User: What is the target, and where does the binder sit?

Advisor: The target is a PqqD family protein from an unclassified Sphingomonas, possibly just one domain of it. The site is mostly strands and adjoining loops, with exposed hydrophobic side chains flanked by charged ones. None of these binders has been made or assayed, so every structure and outcome here is a prediction.

User: The target sequence is: MTQTIAAETLLSASPDAIMSDVDGEIMLICVTSGRYYGLDAVGSEIWRRLQEPIRFADLAQALKSHFRGDGSIIEREASDFVSKLADRGLVTSA

The starting design, a helical minibinder of 68 residues, is: SKEELKKQYLEVFEKFKEHGVAKIFKEVLEYVEKLMEKYPGLDLLESLQIYLKEIEKGKDPKEILKNQ

Predicted structure:
Amino acid sequence: MTQTIAAETLLSASPDAIMSDVDGEIMLICVTSGRYYGLDAVGSEIWRRLQEPIRFADLAQALKSHFRGDGSIIEREASDFVSKLADRGLVTSA
Amino acid sequence: SKEELKKQYLEVFEKFKEHGVAKIFKEVLEYVEKLMEKYPGLDLLESLQIYLKEIEKGKDPKEILKNQ
Repeated sequence: MTQTIAAETLLSASPDAIMSDVDGEIMLICVTSGRYYGLDAVGSEIWRRLQEPIRFADLAQALKSHFRGDGSIIEREASDFVSKLADRGLVTSA
Repeated sequence: SKEELKKQYLEVFEKFKEHGVAKIFKEVLEYVEKLMEKYPGLDLLESLQIYLKEIEKGKDPKEILKNQ
């Protein structure tokens, strides 16, 4: 079974997440689980947009407008990234 | 409380910065993951605090990482 983030899913940064700057790279830490995840430039852009609640469809559209490239690839990578953060308690979804 | 946990993490990060450890934080995380594997009752915050205490005793941050 393959699951992607549904277009209407409302996403936001978890209140349990803190951010650490590591030699120019950003690390997110979930303070309650102790899980962490490193951000590259694309991940950092997504994280900034998750500071307020946003539907996945709107997030994907914003990223397609922000980055050059194949929109379907951008959307898939955004879905994978958000899923990895959610698994670590760094993103909440409704 | 979650607010107290956030405060404690931020205090650790501030002290890491003061001791020049921020530049090797990825290596520190790898070390504390091994520490948590060896001592499963430790969480991430406790393990980072253990590392910080060794530095505060005067141990070289990079030499600590070579243990284990």

Each step mutates the incumbent, the best design so far. What do L5M and K26R do?

Advisor: Predicted affinity stays about level, so the starting design remains the incumbent. In the binder's first helix, Met5 rests against target Val31 as leucine does. In the second, Arg26 loses the salt bridge that lysine makes to target Glu25 and finds no lasting partner. That bridge appears dispensable here, at least with a long, positive replacement.

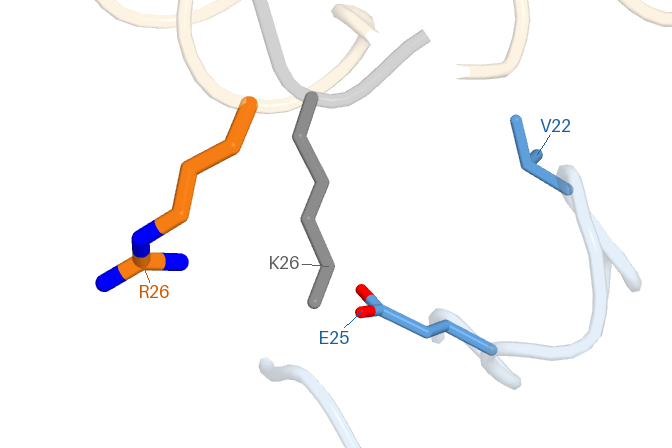
K26R is shown near target Val22 and Glu25, with the old side chain gray, the new one orange and target residues blue. Here and below, any dashes link polar atoms that lie close in one sampled model; the text follows the consensus of the predictions, so the two can differ.

User: What about Y9Q with F25E?

Advisor: This variant is far less likely to bind, by the model, and is dropped. In the incumbent, Tyr9 of the first helix covers target Ile18, Ile29 and Val31, while Phe25 of the second meets target Val22. The variant cannot be placed reliably on the target. Replacing aromatic rings with polar side chains probably spoils the hydrophobic contact, though the two effects cannot be separated.

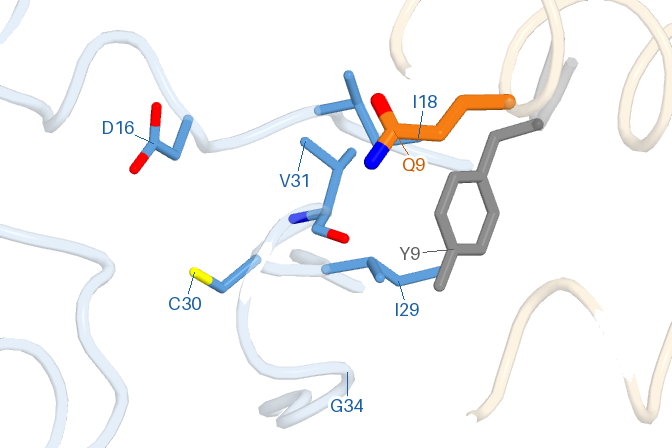
Y9Q is shown with the variant laid onto the earlier pose, near target Ile18, Ile29 and Val31.

User: And Y9F with A22L?

Advisor: The pair is predicted to bind worse and is not kept. Phe9 retains the ring but lacks the hydroxyl, and Leu22 adds bulk in the second helix, where alanine only grazes target Val22 and Asp23. The docking is again uncertain, so contacts cannot tell us which mutation is responsible.

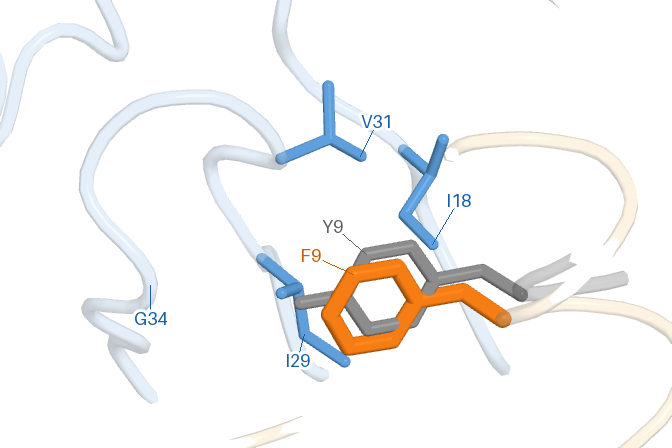
Y9F is shown with target Ile18, Ile29, Val31 and Gly34.

User: How does K2R fare, near the start of the first helix?

Advisor: Predicted affinity rises, and this becomes the incumbent. Lys2 forms a salt bridge with target Asp16 and touches Thr32. Arg2 keeps the bridge and leans against target Pro15 instead. Its broad, flat guanidinium group may suit this loop by pairing with the acid while covering the proline.

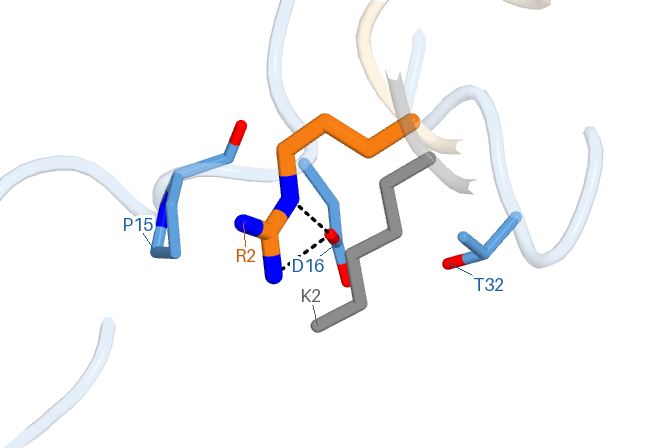
K2R is shown with target Pro15, Asp16 and Thr32.

User: What comes of L35E and M36R, in the second helix?

Advisor: The modelled interface improves, and both are carried forward. Binder position 35 has no persistent target contact before or after. Met36 has none either, but Arg36 reaches target Gly34 and hydrogen-bonds to its backbone, despite lying near the like-charged target Arg35. Elsewhere, binder Phe25 shifts from target Val22 to Ile29, and binder Glu33 loses a hydrogen bond to target Tyr36. Neither mutation can take the credit alone.

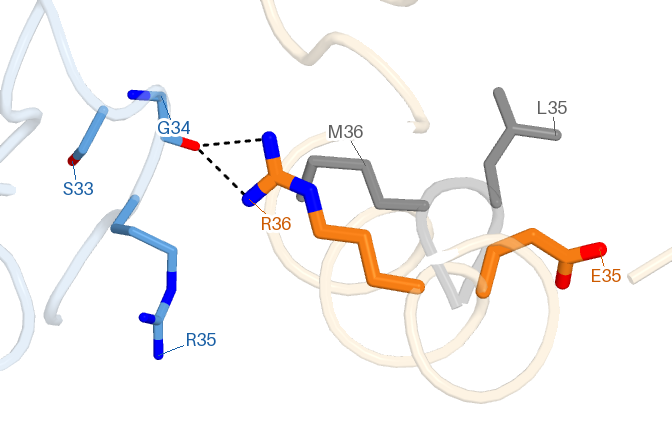
M36R and L35E are shown with the old binder laid onto the new pose, near target Ser33, Gly34 and Arg35.

User: What happens with L5F and E33Q?

Advisor: The modelled interaction gets much weaker, so the incumbent stands. In its second helix, Glu33 forms salt bridges with target Arg35 and Arg88. Neutral Gln33 still reaches target Tyr36 but makes neither bridge. Meanwhile, Phe5 leaves leucine's place at target Val31 and Thr32 for Ile18 and Ile29, and binder Lys6 loses its hydrogen bond to the backbone of target Pro15. Both the missing charge and the bulkier ring could contribute.

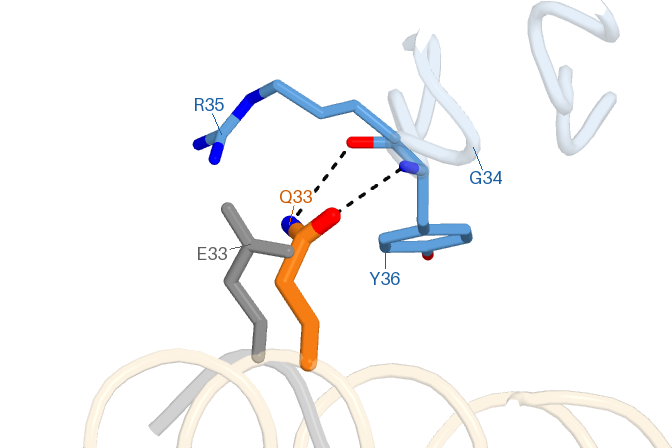
E33Q is shown with the old binder laid onto the new pose, near target Gly34, Arg35 and Tyr36.

User: And D43N, in a binder loop?

Advisor: Predicted affinity is essentially unchanged, and the mutation is not adopted. Neither aspartate nor asparagine keeps contact with the target, which probably explains why removing the charge matters so little.

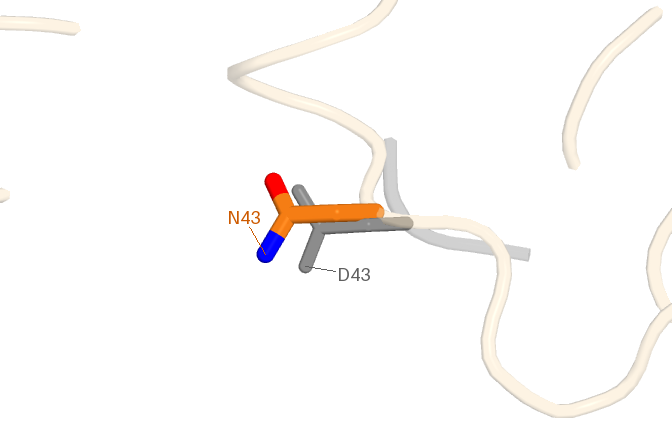
D43N is shown with no target residue close enough to draw.

User: What does L29A do, in the second helix?

Advisor: It is predicted to bind better and gives the new incumbent. Binder Leu29 touches target Met27, Ile29 and Tyr36, whereas alanine touches only Tyr36. However, binder Phe13 and Phe25 now reach target Met27, and binder Glu30 gains a hydrogen bond to target Tyr36, though binder Arg36 loses its bond to target Gly34. The smaller side chain seems to give its neighbours room to settle against the strands.

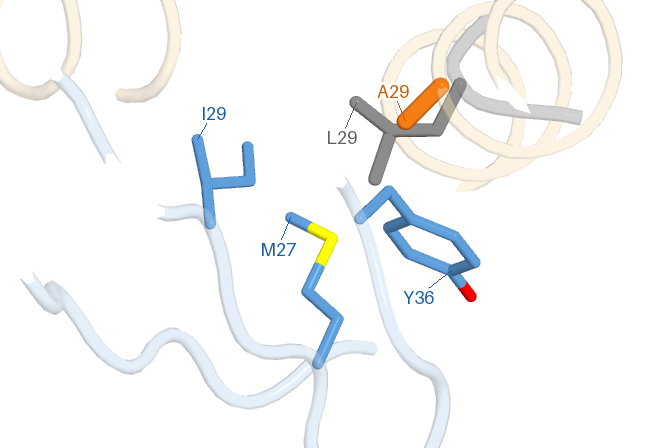
L29A is shown with target Met27, Ile29 and Tyr36.

User: How about L5Y?

Advisor: Predicted affinity falls, and leucine stays. Tyr5 meets the same target residues, Val31 and Thr32, so the contacts do not explain the decline. A rigid ring may fit this spot less well than an aliphatic chain, which would also agree with the L5F variant.

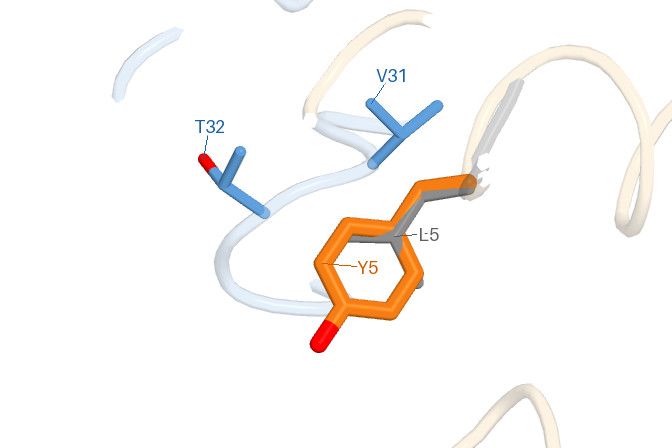
L5Y is shown with target Val31 and Thr32.

User: What if R36M restores the original methionine?

Advisor: The modelled interface is about as good as before, and the incumbent keeps Arg36. Both side chains lie against target Arg35, and methionine removes the pairing of like charges without evident benefit. Arginine is therefore not needed in this background. That does not establish L35E as the source of the earlier gain, because L29A has since rearranged the contacts.

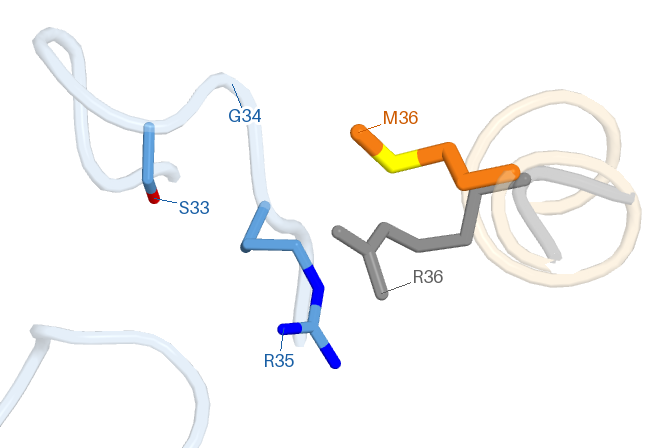
R36M is shown with target Ser33, Gly34 and Arg35.

User: What is the effect of K26Y?

Advisor: It is predicted to bind far worse and is set aside. The incumbent's Lys26 lies along target Val22, Glu25 and Met27, with a salt bridge to Glu25. Tyrosine gives up that bridge for backbone hydrogen bonds along target Ser20 to Val22 and at Glu25. Binder Lys23 takes over the bridge, but binder Phe13 loses target Met27 and binder Glu30 loses its bond to target Tyr36. The ring may make its new contacts at the expense of the surrounding fit.

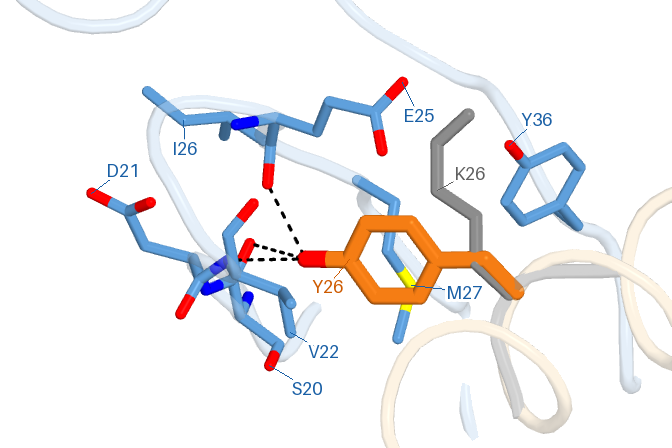
K26Y is shown with target Ser20, Asp21, Val22, Glu25, Met27 and Tyr36.

User: And E33K?

Advisor: The modelled interface deteriorates sharply, so Glu33 is retained. Lysine still touches target Tyr36, but it loses the hydrogen bond to that residue's backbone and the salt bridges to target Arg35 and Arg88. It also puts a positive charge beside Arg88. Along with the E33Q variant, this suggests that the target's basic patch needs an acidic partner.

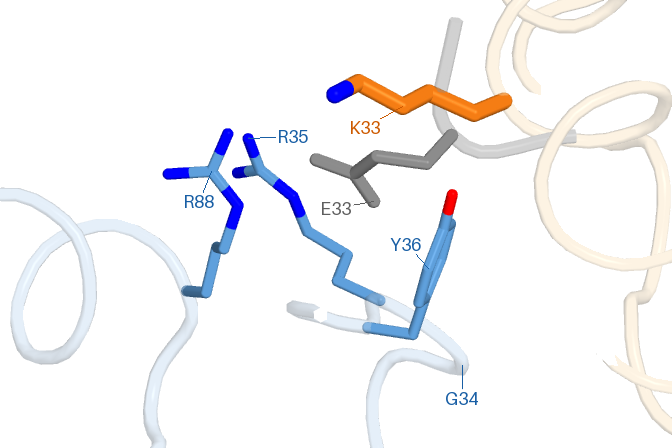
E33K is shown with target Gly34, Arg35, Tyr36 and Arg88.

User: How do R2K and A29V fare together?

Advisor: By the model, they make binding much less likely, and neither is kept. Lys2 preserves the bridge to target Asp16 but trades Pro15 for Thr32. Val29 adds contact with target Met27, while binder Phe13 loses it. Each mutation works against an earlier gain, and the branched valine may crowd the interface as leucine seems to, but their shares are unknown.

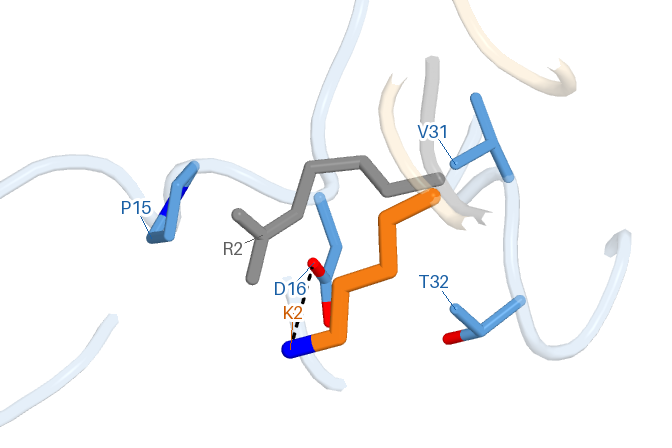
R2K is shown with target Pro15, Asp16, Val31 and Thr32.

User: What about K23Q with K26G, both in the second helix?

Advisor: Predicted affinity drops steeply, leaving the incumbent in place. Binder position 23 only brushes the target with either side chain. Gly26 forfeits lysine's contacts with target Val22 and Glu25 and scarcely reaches Met27, which binder Phe13 also loses. Glycine tends to destabilize helices too, making it the likelier cause, though this step does not isolate it.

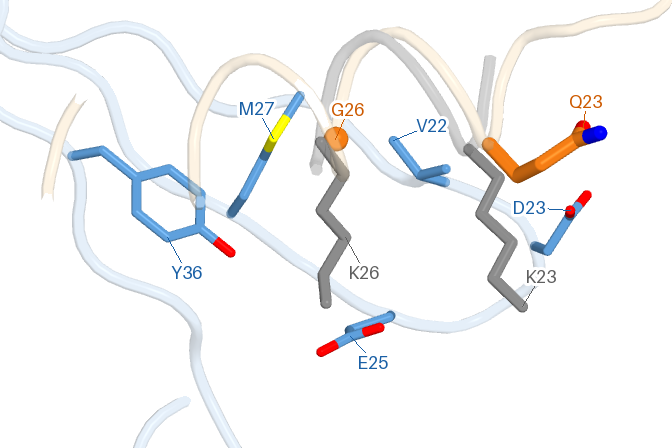
K26G and K23Q are shown with target Val22, Asp23, Glu25 and Met27.

User: What does K6H do, in the first helix?

Advisor: The modelled interaction gets weaker, so lysine remains. Lys6 stretches across target Asp16, Ile18 and Val31 and hydrogen-bonds to the backbone of Pro15. Histidine keeps only Ile18, and binder Arg2 loses target Pro15 as well. The shorter ring probably cannot span the hydrophobic surface and still reach the loop.

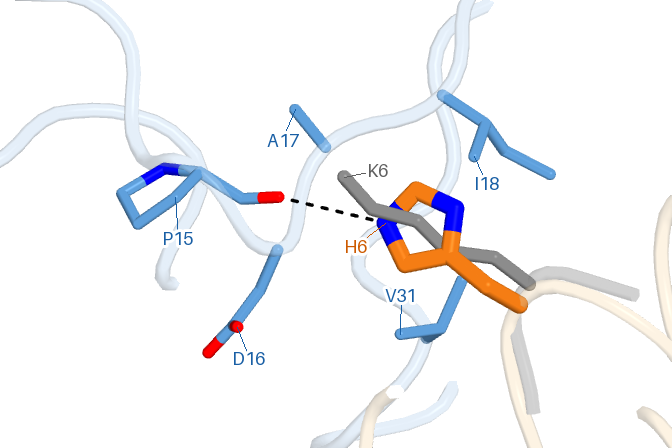
K6H is shown with target Pro15, Asp16, Ile18 and Val31.

User: And R2E?

Advisor: This design is predicted to bind much worse and is discarded. Glutamate loses the contact with target Pro15 and replaces the salt bridge to Asp16 with neighbouring negative charges. Repulsion is a plausible reason, since both lysine and arginine pair with that aspartate.

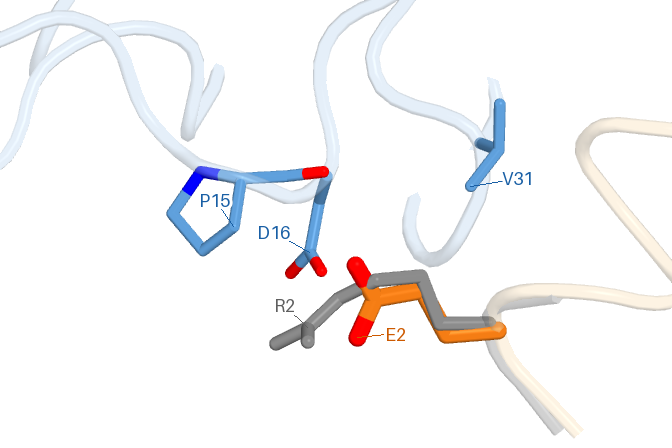
R2E is shown with target Pro15, Asp16 and Val31.

User: What happens with E30R, in the second helix?

Advisor: Predicted affinity hardly moves, and Glu30 stays. Arginine loses glutamate's hydrogen bond to target Tyr36 but still lies against that residue, which binder Lys26 now also touches. Neither the bond nor the negative charge appears essential here.

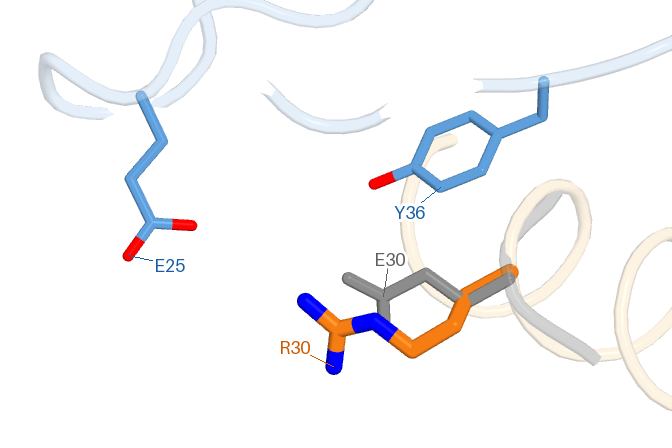
E30R is shown with target Glu25 and Tyr36.

User: How does L5M fare on its own?

Advisor: The modelled interaction is about equally strong, so the incumbent is unchanged. Methionine keeps target Val31 and lets go of Thr32. As in the first step, a flexible hydrophobic chain seems an adequate substitute for leucine.

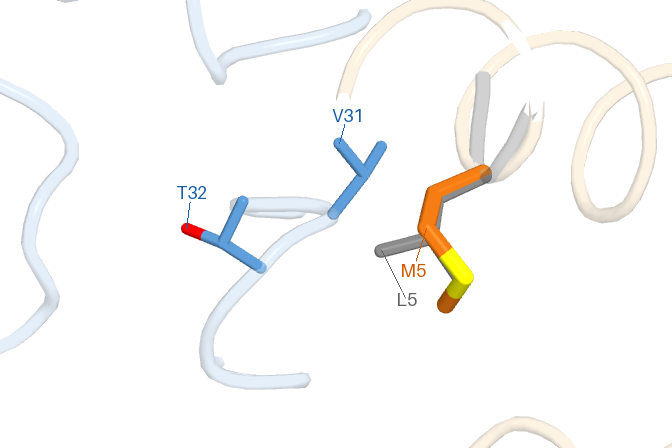
L5M is shown with target Val31 and Thr32.

User: Which design is best overall?

Advisor: The one carrying K2R, L29A, L35E and M36R. It is predicted to bind far better than the starting design, and the model is confident of its interface.

Its sequence is: SREELKKQYLEVFEKFKEHGVAKIFKEVAEYVEKEREKYPGLDLLESLQIYLKEIEKGKDPKEILKNQ

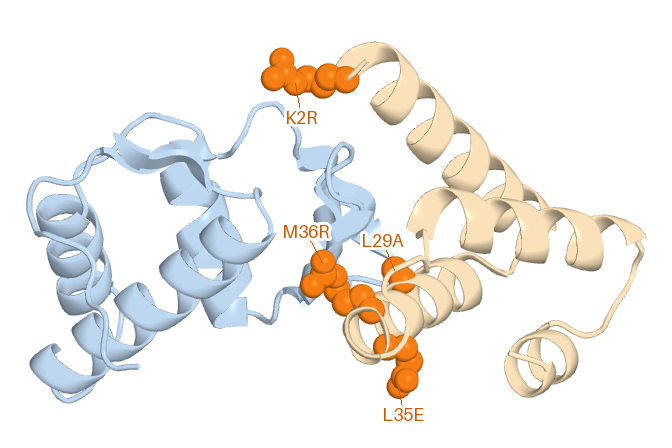
The final complex is shown with the target pale blue, the binder pale orange and side chains that differ from the start as orange spheres.

User: What does this target want from a binder?

Advisor: The predictions favor a hydrophobic centre with complementary charges around it. Binder Tyr9, Phe13 and Phe25 cover the strand surface formed by target Ile18, Val22, Met27, Ile29 and Val31, with binder Leu44 alongside. The evidence for those rings comes only from contacts and paired mutations.

On the first helix, the model prefers arginine at position 2 for target Pro15 and Asp16, leucine or methionine at 5 for target Val31, and lysine at 6 to reach the loop backbone. On the second, it favors a long, positive side chain at 26 near target Glu25, a small alanine at 29 facing target Tyr36, and glutamate at 33 for target Arg35 and Arg88. Binder positions 30, 36 and 43 tolerate the substitutions tried.

The predictions argue against reversing the charge at binder positions 2 or 33, putting rings at 5, 6 or 26, and adding bulk at 29. They also suggest caution with glycine at 26 and with making 9 and 25 polar together.